Engineer: What surface does this nanobody cover on its target, the DUF5348 domain-containing protein from Oscillibacter?

Target: MREGILIPDMQSGRADIHFSSDDCYGGLHCGTTMDIWLNEQWVPTRIEMDSRGWFLVGVQIETLWGQRVRIRW

Starting binder: QVQLVESGGGSVQAGGSLRLSCAASGSTFIVLAMGWYRQAPGKQRELVAAIFGGFITKYADFVKGRFTISRDNAKNTVYLQMNSLKPEDTAVYYCKAIAADKGMQFLLDSYWGQGTQVTVSS

Folding the sequences together gives this model.
């Protein structure tokens, strides 16, 4: 599992994960599973997109972007 | 909606420096990311640099440490410091912003500036 920050990708408009200065996941697809760091624990989730935008399934958060995540990379 | 205003373009000799600025205005949106693209005649618009928040940065390979992107989040203003300029850097430089509605940051929209000309003569 590799930790990063959930960010909007400037070029594609897709959600992406920033790992380090020049290294990122390379654009997330709907159905991609990950863990999000919430309340001092890793919570399993999945990213999806609908008419409201990008979201994490089963997770109650006010903002998606800037969240600590980890993914099998 | 978000308006972007670029400044700082111009003409310079090779090896010189320029500093571009782009200010975003809008009260109902949160500007999540900002960046710079460039387009030379007959070429596609290409990413130069992007910044998320105030410190997560991405640079195109051709930058090779010559350009530095930075952002003042309080002013929603992004800067591009361009050093060691080459004639190949001649292009129109466009500011881009990714923004979301306040209180719910799931839906993203992008906005473009009008562009500013950078000309590097040998």
């Amino acid at each position: 599992m590799r930790e990063g920050i959930l960010i909007p990708d400037m070029q594609s408009g897709r959600a992406d994960i920033h790992f380090s200065s020049d290294d990122c996941y390379g654009g997330l697809h709907c159905g991609t599973t990950m863990d999000i760091w919430l309340n001092e624990q890793w919570v399993p989730t999945r990213i999806e997109m609908d008419s409201r935008g990008w979201f994490l399934v089963g997770v109650q958060i006010e903002t998606l972007w800037g969240q600590r995540v980890r993914i099998r990379w | 909606q978000v308006q972007l205003v670029e400044s700082g373009g111009g003409s310079v000799q090779a090896g010189g420096s320029l500093r571009l600025s782009c200010a975003a205005s809008g009260s109902t949106f949160i500007v999540l990311a900002m960046g710079w693209y460039r387009q030379a005649p007959g070429k596609q618009r290409e990413l130069v640099a992007a910044i998320f928040g105030g410190f997560i940065t991405k640079y195109a390979d051709f930058v090779k440490g010559r350009f530095t992107i930075s952002r003042d989040n309080a002013k929603n203003t992004v800067y591009l410091q361009m050093n060691s300029l080459k004639p190949e850097d001649t292009a129109v430089y466009y500011c881009k912003a990714i923004a979301a509605d306040k209180g719910m940051q799931f839906l993203l929209d992008s906005y473009w500036g009008q562009g500013t000309q950078v000309t590097v003569s040998s």

Analyst: It covers a largely hydrophobic patch around target I7, P8, M10 and W65, while CDR3 runs along the target backbone from R52 to W54. Numbering is sequential along each chain, with no antibody scheme. All structures and outcomes here are computed predictions, with nothing measured. Each candidate is built on the best design so far, called the reference, and compared with it.

Engineer: Binder G35 grazes target M10, and binder F106 rests against target G53, W54 and L64. Say whether G35L/F106Y raises binding.

Analyst: It doesn't; predicted binding falls sharply, and no reliable pose emerges. Leucine may be too large for the glycine site, but the two substitutions can't be separated.

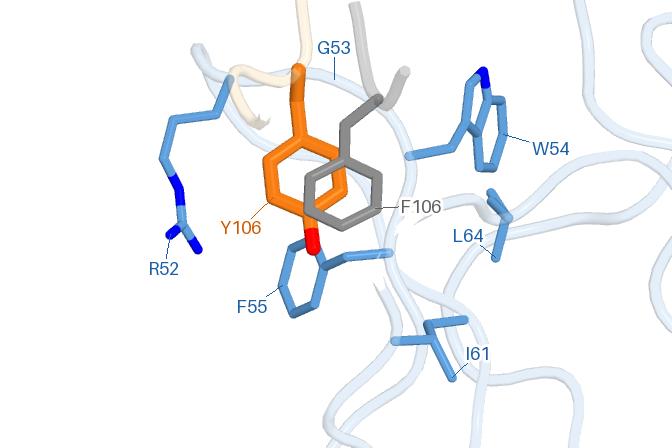
F106Y is overlaid on the reference pose, with the old side chain gray, the new one orange, and target residues including G53, W54 and L64 blue. Here and below, any dashes link polar atoms that lie close in one sampled model; the text goes by what most predictions agree on, which may be fewer bonds.

Engineer: Binder F52 covers target I7, P8, W65 and G66, and binder L108 also meets that tryptophan. Should I prioritize F52M/L108K?

Analyst: No, deprioritize it; expected binding drops steeply, with no dependable placement. Losing a ring and adding a charge probably both suit this greasy patch poorly.

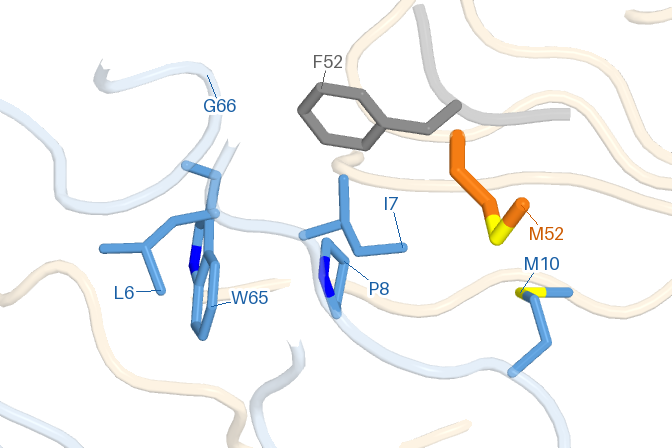
F52M is shown beside target I7, P8, W65 and G66.

Engineer: Binder A33, in CDR1, only just reaches target P8 and M10. Binder L107 lies against target R52 and G53. If A33V/L107K were the only difference, would binding remain the same?

Analyst: No, it is predicted to increase, and this becomes the reference. Binder V33 now sits snugly against target P8 and M10, plausibly filling a small gap. Binder K107 loses the leucine's packing but keeps the backbone hydrogen bond to target R52. Either substitution could contribute.

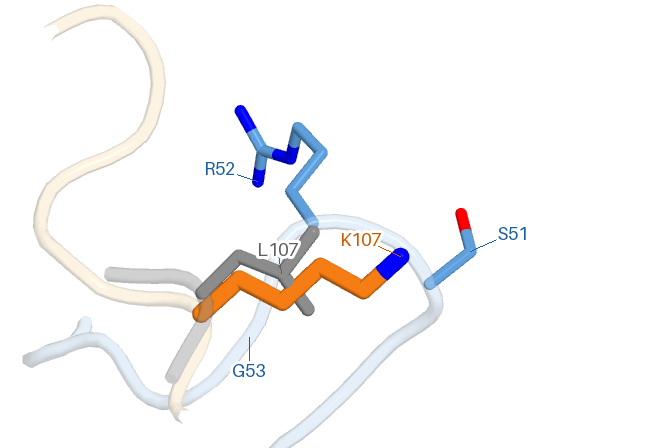
L107K is shown with target S51, R52 and G53.

Engineer: Binder G35 still skims target M10, and binder F106 pairs its backbone with target W54. Does the G35M/F106L variant enhance binding?

Analyst: No, it greatly reduces modelled binding and leaves the pose uncertain. Crowding at binder position 35 is again possible, though unproven.

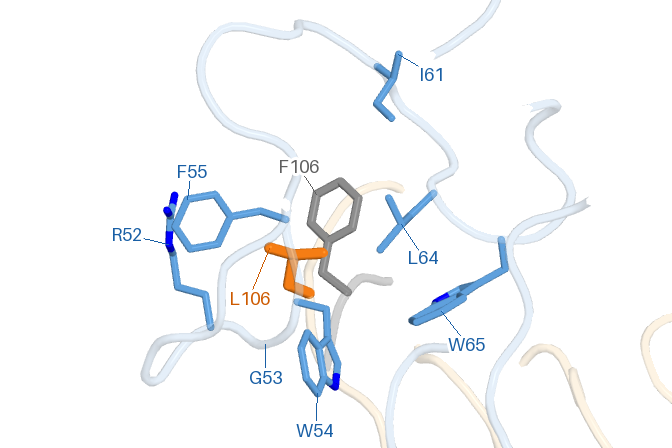
F106L is overlaid on the reference pose near target G53, W54 and L64.

Engineer: Binder T57 brushes target H18 and S21, and binder K107 bonds to the backbone of target R52. Say whether T57S/K107Y raises binding.

Analyst: It doesn't; predicted binding is about flat, so the reference stays. Binder S57 meets target H18 and pairs backbones with target D22, while binder Y107 leans on target R52 without the hydrogen bond. Binder F55 takes over target I5 and H18 from binder I56, so gains and losses may cancel.

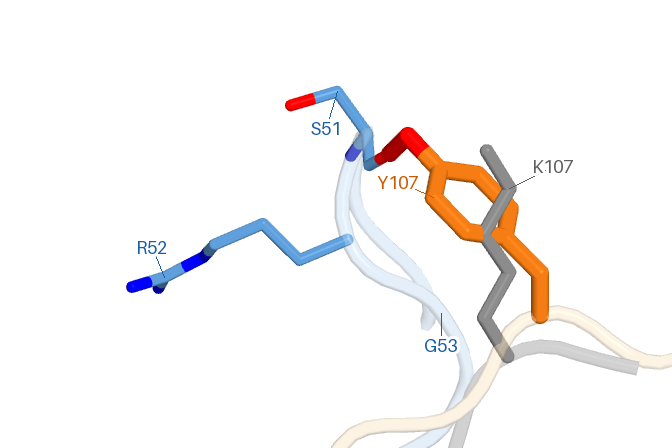
K107Y appears beside target S51, R52 and G53.

Engineer: Binder L32 and F52 both press against target P8 and W65. Should I prioritize L32N/F52I?

Analyst: No, deprioritize it; computed binding falls heavily, and no clear pose forms. A polar amide and a smaller, branched side chain probably cover those target rings less well.

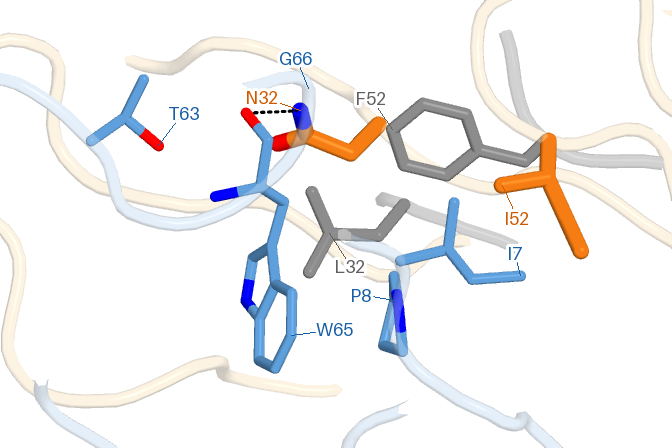
L32N and F52I are shown with target I7, P8 and W65.

Engineer: Binder V33 contacts target P8 and M10, and binder L108 contacts target P8 and W65. With only V33A/L108V changed, would binding remain the same?

Analyst: No, it is expected to decrease. Binder A33 scarcely reaches target M10, binder V108 keeps only target W65, and both lose target P8. The shorter side chains seem to leave the patch underfilled.

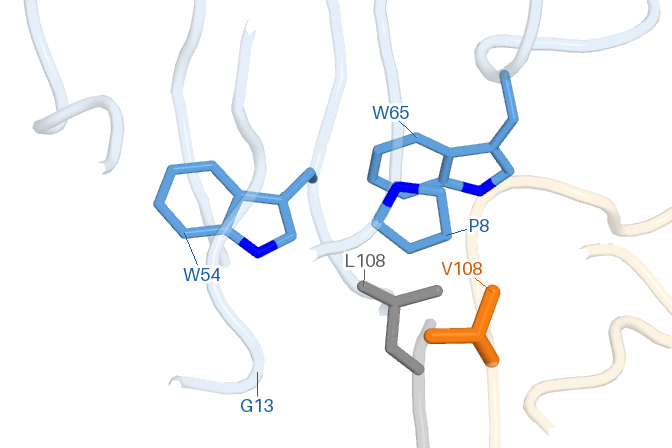
L108V is shown near target P8, W54 and W65.

Engineer: Take binder G35, at the edge of target M10, and binder F106, against target G53, W54 and L64. G35Y/F106M: good idea or bad idea for binding?

Analyst: Bad idea by the prediction; binding drops. The nanobody sits differently, with its Y35 making no stable target contact and its M106 moving onto target P8, M10, G13 and W65. The tyrosine may not fit the original arrangement.

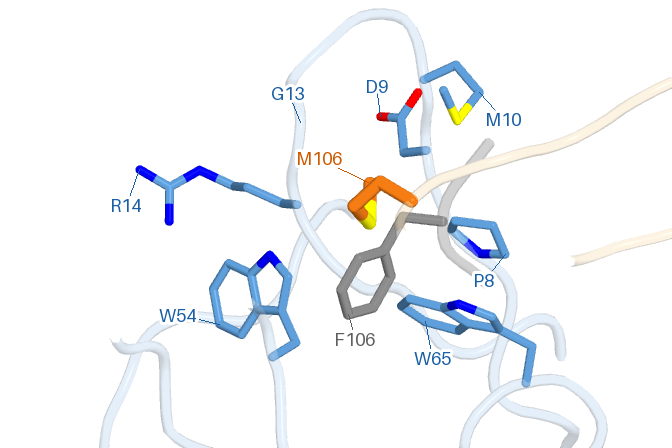
F106M is shown near target P8, M10, G13 and W65, with the reference binder overlaid on the new pose.

Engineer: Binder F52 spans target I7, P8, W65 and G66, and binder F106 lies along target G53, W54 and L64. Does the F52D/F106L variant enhance binding?

Analyst: No, it reduces predicted binding. Binder D52 hydrogen-bonds to target H18 but retains only target I7 from its old contacts. Binder L106 keeps target G53 and the backbone bond to target W54. New bonds from binder T57 to target S21 apparently don't make up for the lost packing.

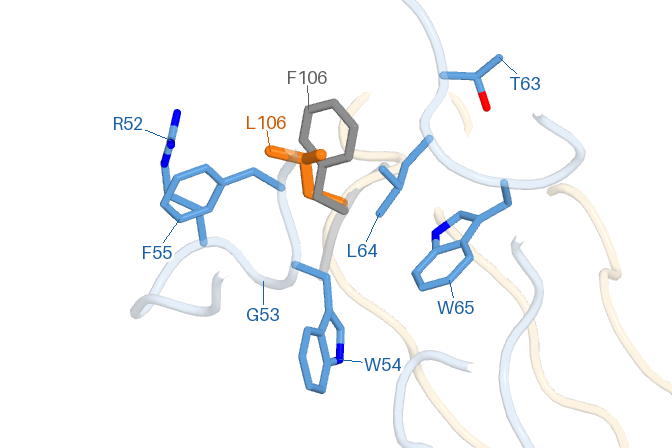
F106L appears with target G53, W54 and L64.

Engineer: Binder T57 lightly touches target H18 and S21, while binder L108 covers target P8 and W65. Say whether T57D/L108R raises binding.

Analyst: It doesn't; modelled binding is far lower, with no trustworthy pose. As with lysine earlier, a charge at binder position 108 may be costly against nonpolar rings, although the aspartate could also hurt.

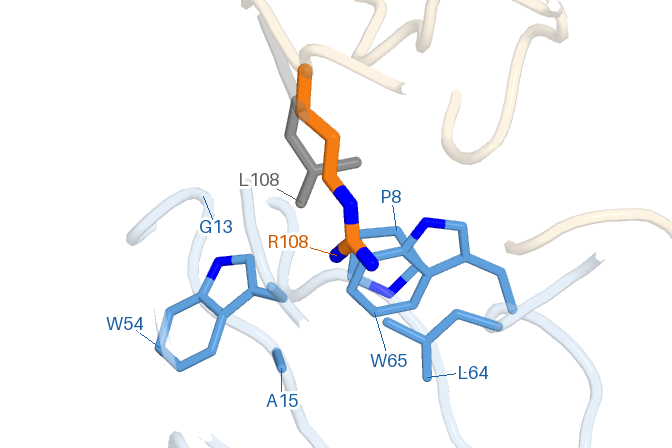
L108R is overlaid on the reference pose near target P8, W54 and W65.

Engineer: Binder V33 nestles against target P8 and M10, and binder I56 against target I5 and H18. Should I prioritize V33G/I56L?

Analyst: No; expected binding falls a long way, and the placement is unresolved. Glycine removes the valine's packing surface and may loosen CDR1. The leucine's share is unknown.

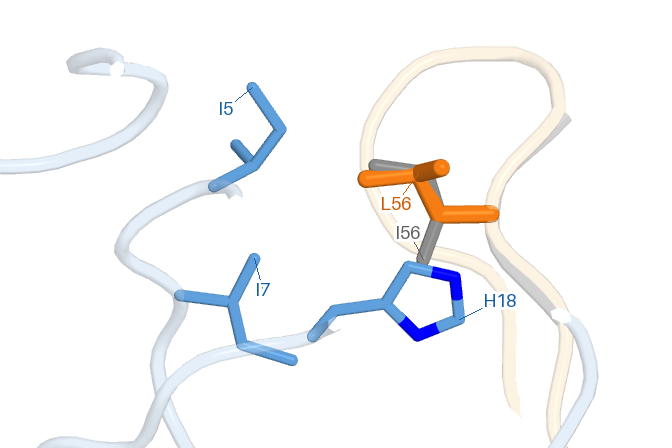
I56L is shown beside target I5, I7 and H18.

Engineer: Binder K96 touches target M10 and hydrogen-bonds to its backbone, and binder L108 sits on target P8 and W65. If K96V/L108F were the only difference, would binding remain the same?

Analyst: Yes, roughly, in the prediction, so neither is carried forward. Binder V96 loses the hydrogen bond, while binder F108 adds target G13, R14 and W54, and binder K58 gains a salt bridge to target D9. These gains may offset that loss and some lost packing elsewhere.

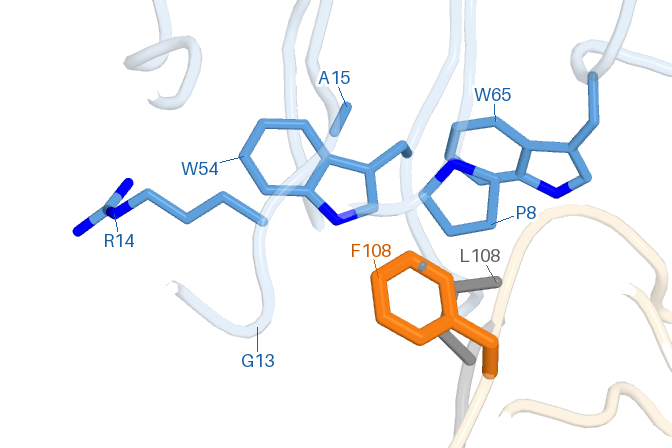
L108F is shown among target P8, G13, R14, W54 and W65.

Engineer: Binder F52 lies over target I7, P8, W65 and G66, and the backbone of binder Q105 bonds to target W65. F52I/Q105T: good idea or bad idea?

Analyst: Bad idea; computed affinity drops sharply. Binder I52 reaches only target I7, binder T105 holds no lasting contact, and binder I56 loses target I5. Letting go of target W65 at both substituted sites is a likely cause.

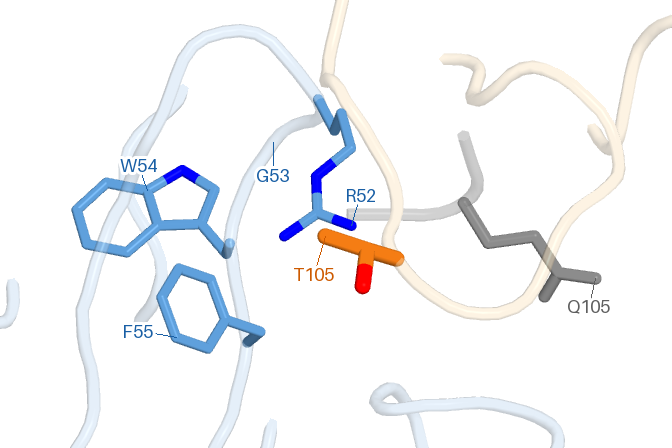
Q105T is shown near target R52, G53 and W54, with the reference binder overlaid on the new pose.

Engineer: Binder V33 fits against target P8 and M10, and binder M104 rests on target R52. Does the V33Y/M104S variant enhance binding?

Analyst: No, predicted binding is much reduced, without a convincing pose. Tyrosine may overfill the valine's space, but there are no contacts to confirm that.

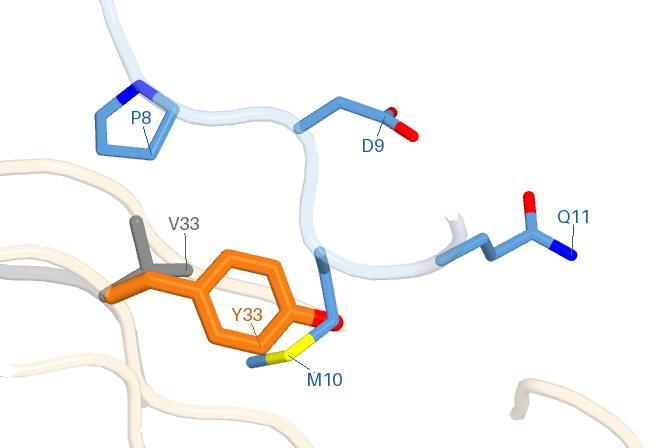
V33Y is overlaid on the reference pose beside target P8, D9, M10 and Q11.

Engineer: Binder L32 meets target P8 and W65, and binder K58 hydrogen-bonds to target Q11. Say whether L32Y/K58P raises binding.

Analyst: It doesn't; it lowers modelled binding. Binder Y32 keeps both partners, but binder P58 loses the hydrogen bond. Binder F52 also leaves target P8, and binder I56 leaves target I5 and H18, suggesting that proline may distort CDR2.

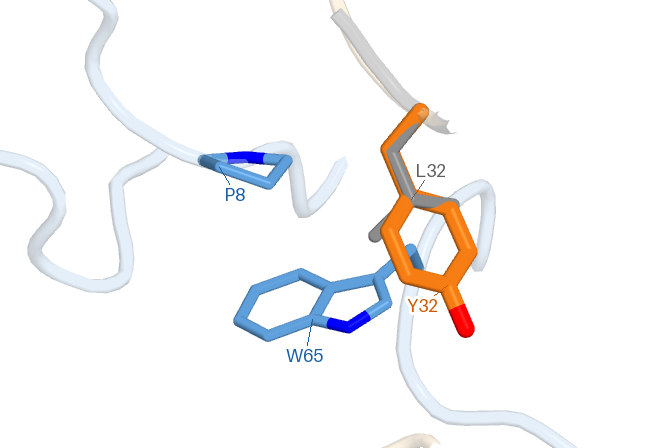
L32Y appears with target P8 and W65.

Engineer: Binder V33 and A50 both touch target M10, and the valine also touches target P8. Should I prioritize V33D/A50V?

Analyst: No, deprioritize it; expected binding is far weaker, and no pose is well supported. Burying aspartate beside methionine is probably costly, and the new valine may crowd the site.

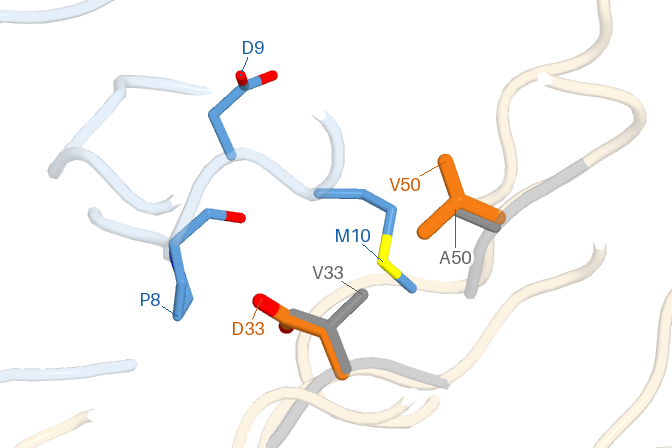
V33D and A50V are overlaid on the reference pose near target P8, D9 and M10.

Engineer: Binder M104 leans on target R52, and binder F106 on target G53, W54 and L64. If M104N/F106N were the only difference, would binding remain the same?

Analyst: No, it is predicted to increase greatly, making this the reference. Binder N104 hydrogen-bonds to the backbone of target R52. Binder N106 bonds to the backbone of target L64, still touches that residue, and keeps its pairing with target W54. Binder Q105 gains a hydrogen bond to target E62, and binder K107 gains one to the backbone of target S51. Compact amides seem to suit this exposed backbone, though neither substitution can be credited alone.

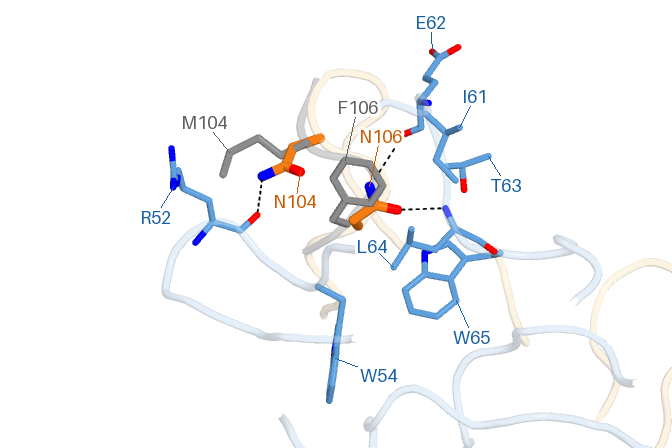
M104N and F106N are shown with target R52, W54, E62 and L64.

Engineer: Which design comes out best overall?

Analyst: The one carrying A33V/M104N/F106N/L107K, which has a confidently modelled interface and far better predicted binding than the start.

Final binder: QVQLVESGGGSVQAGGSLRLSCAASGSTFIVLVMGWYRQAPGKQRELVAAIFGGFITKYADFVKGRFTISRDNAKNTVYLQMNSLKPEDTAVYYCKAIAADKGNQNKLDSYWGQGTQVTVSS

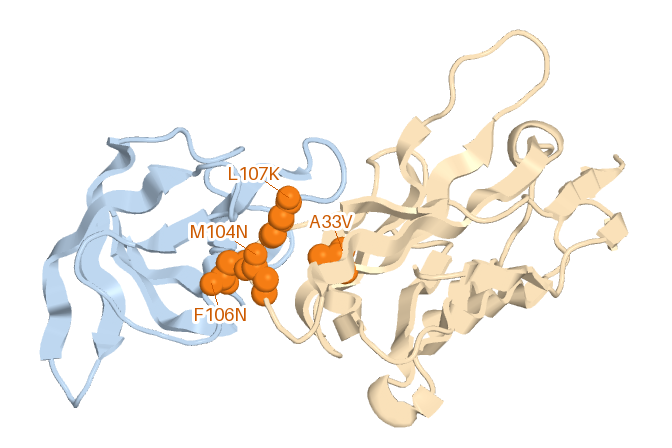
The whole final complex shows the target in pale blue and the binder in pale orange, with side chains that differ from the start as orange spheres.

Engineer: What does this target want from a binder?

Analyst: The predictions favor hydrophobic cover over target I7, P8, M10 and W65. On the binder, that means phenylalanine at 52, valine at 33 and a sizeable nonpolar residue such as leucine or phenylalanine at 108, supported by L32, Y37, A50 and I98. Along the target backbone at R52, W54 and L64, they favor small hydrogen-bonding side chains, here asparagines at binder 104 and 106. Binder position 107 appears more tolerant.

Because substitutions come in pairs, rules for single positions remain inferences. With that caution, the predictions argue against enlarging binder G35, removing the ring at 52, putting glycine, tyrosine or aspartate at 33, introducing proline at 58, or placing a positive charge at 108.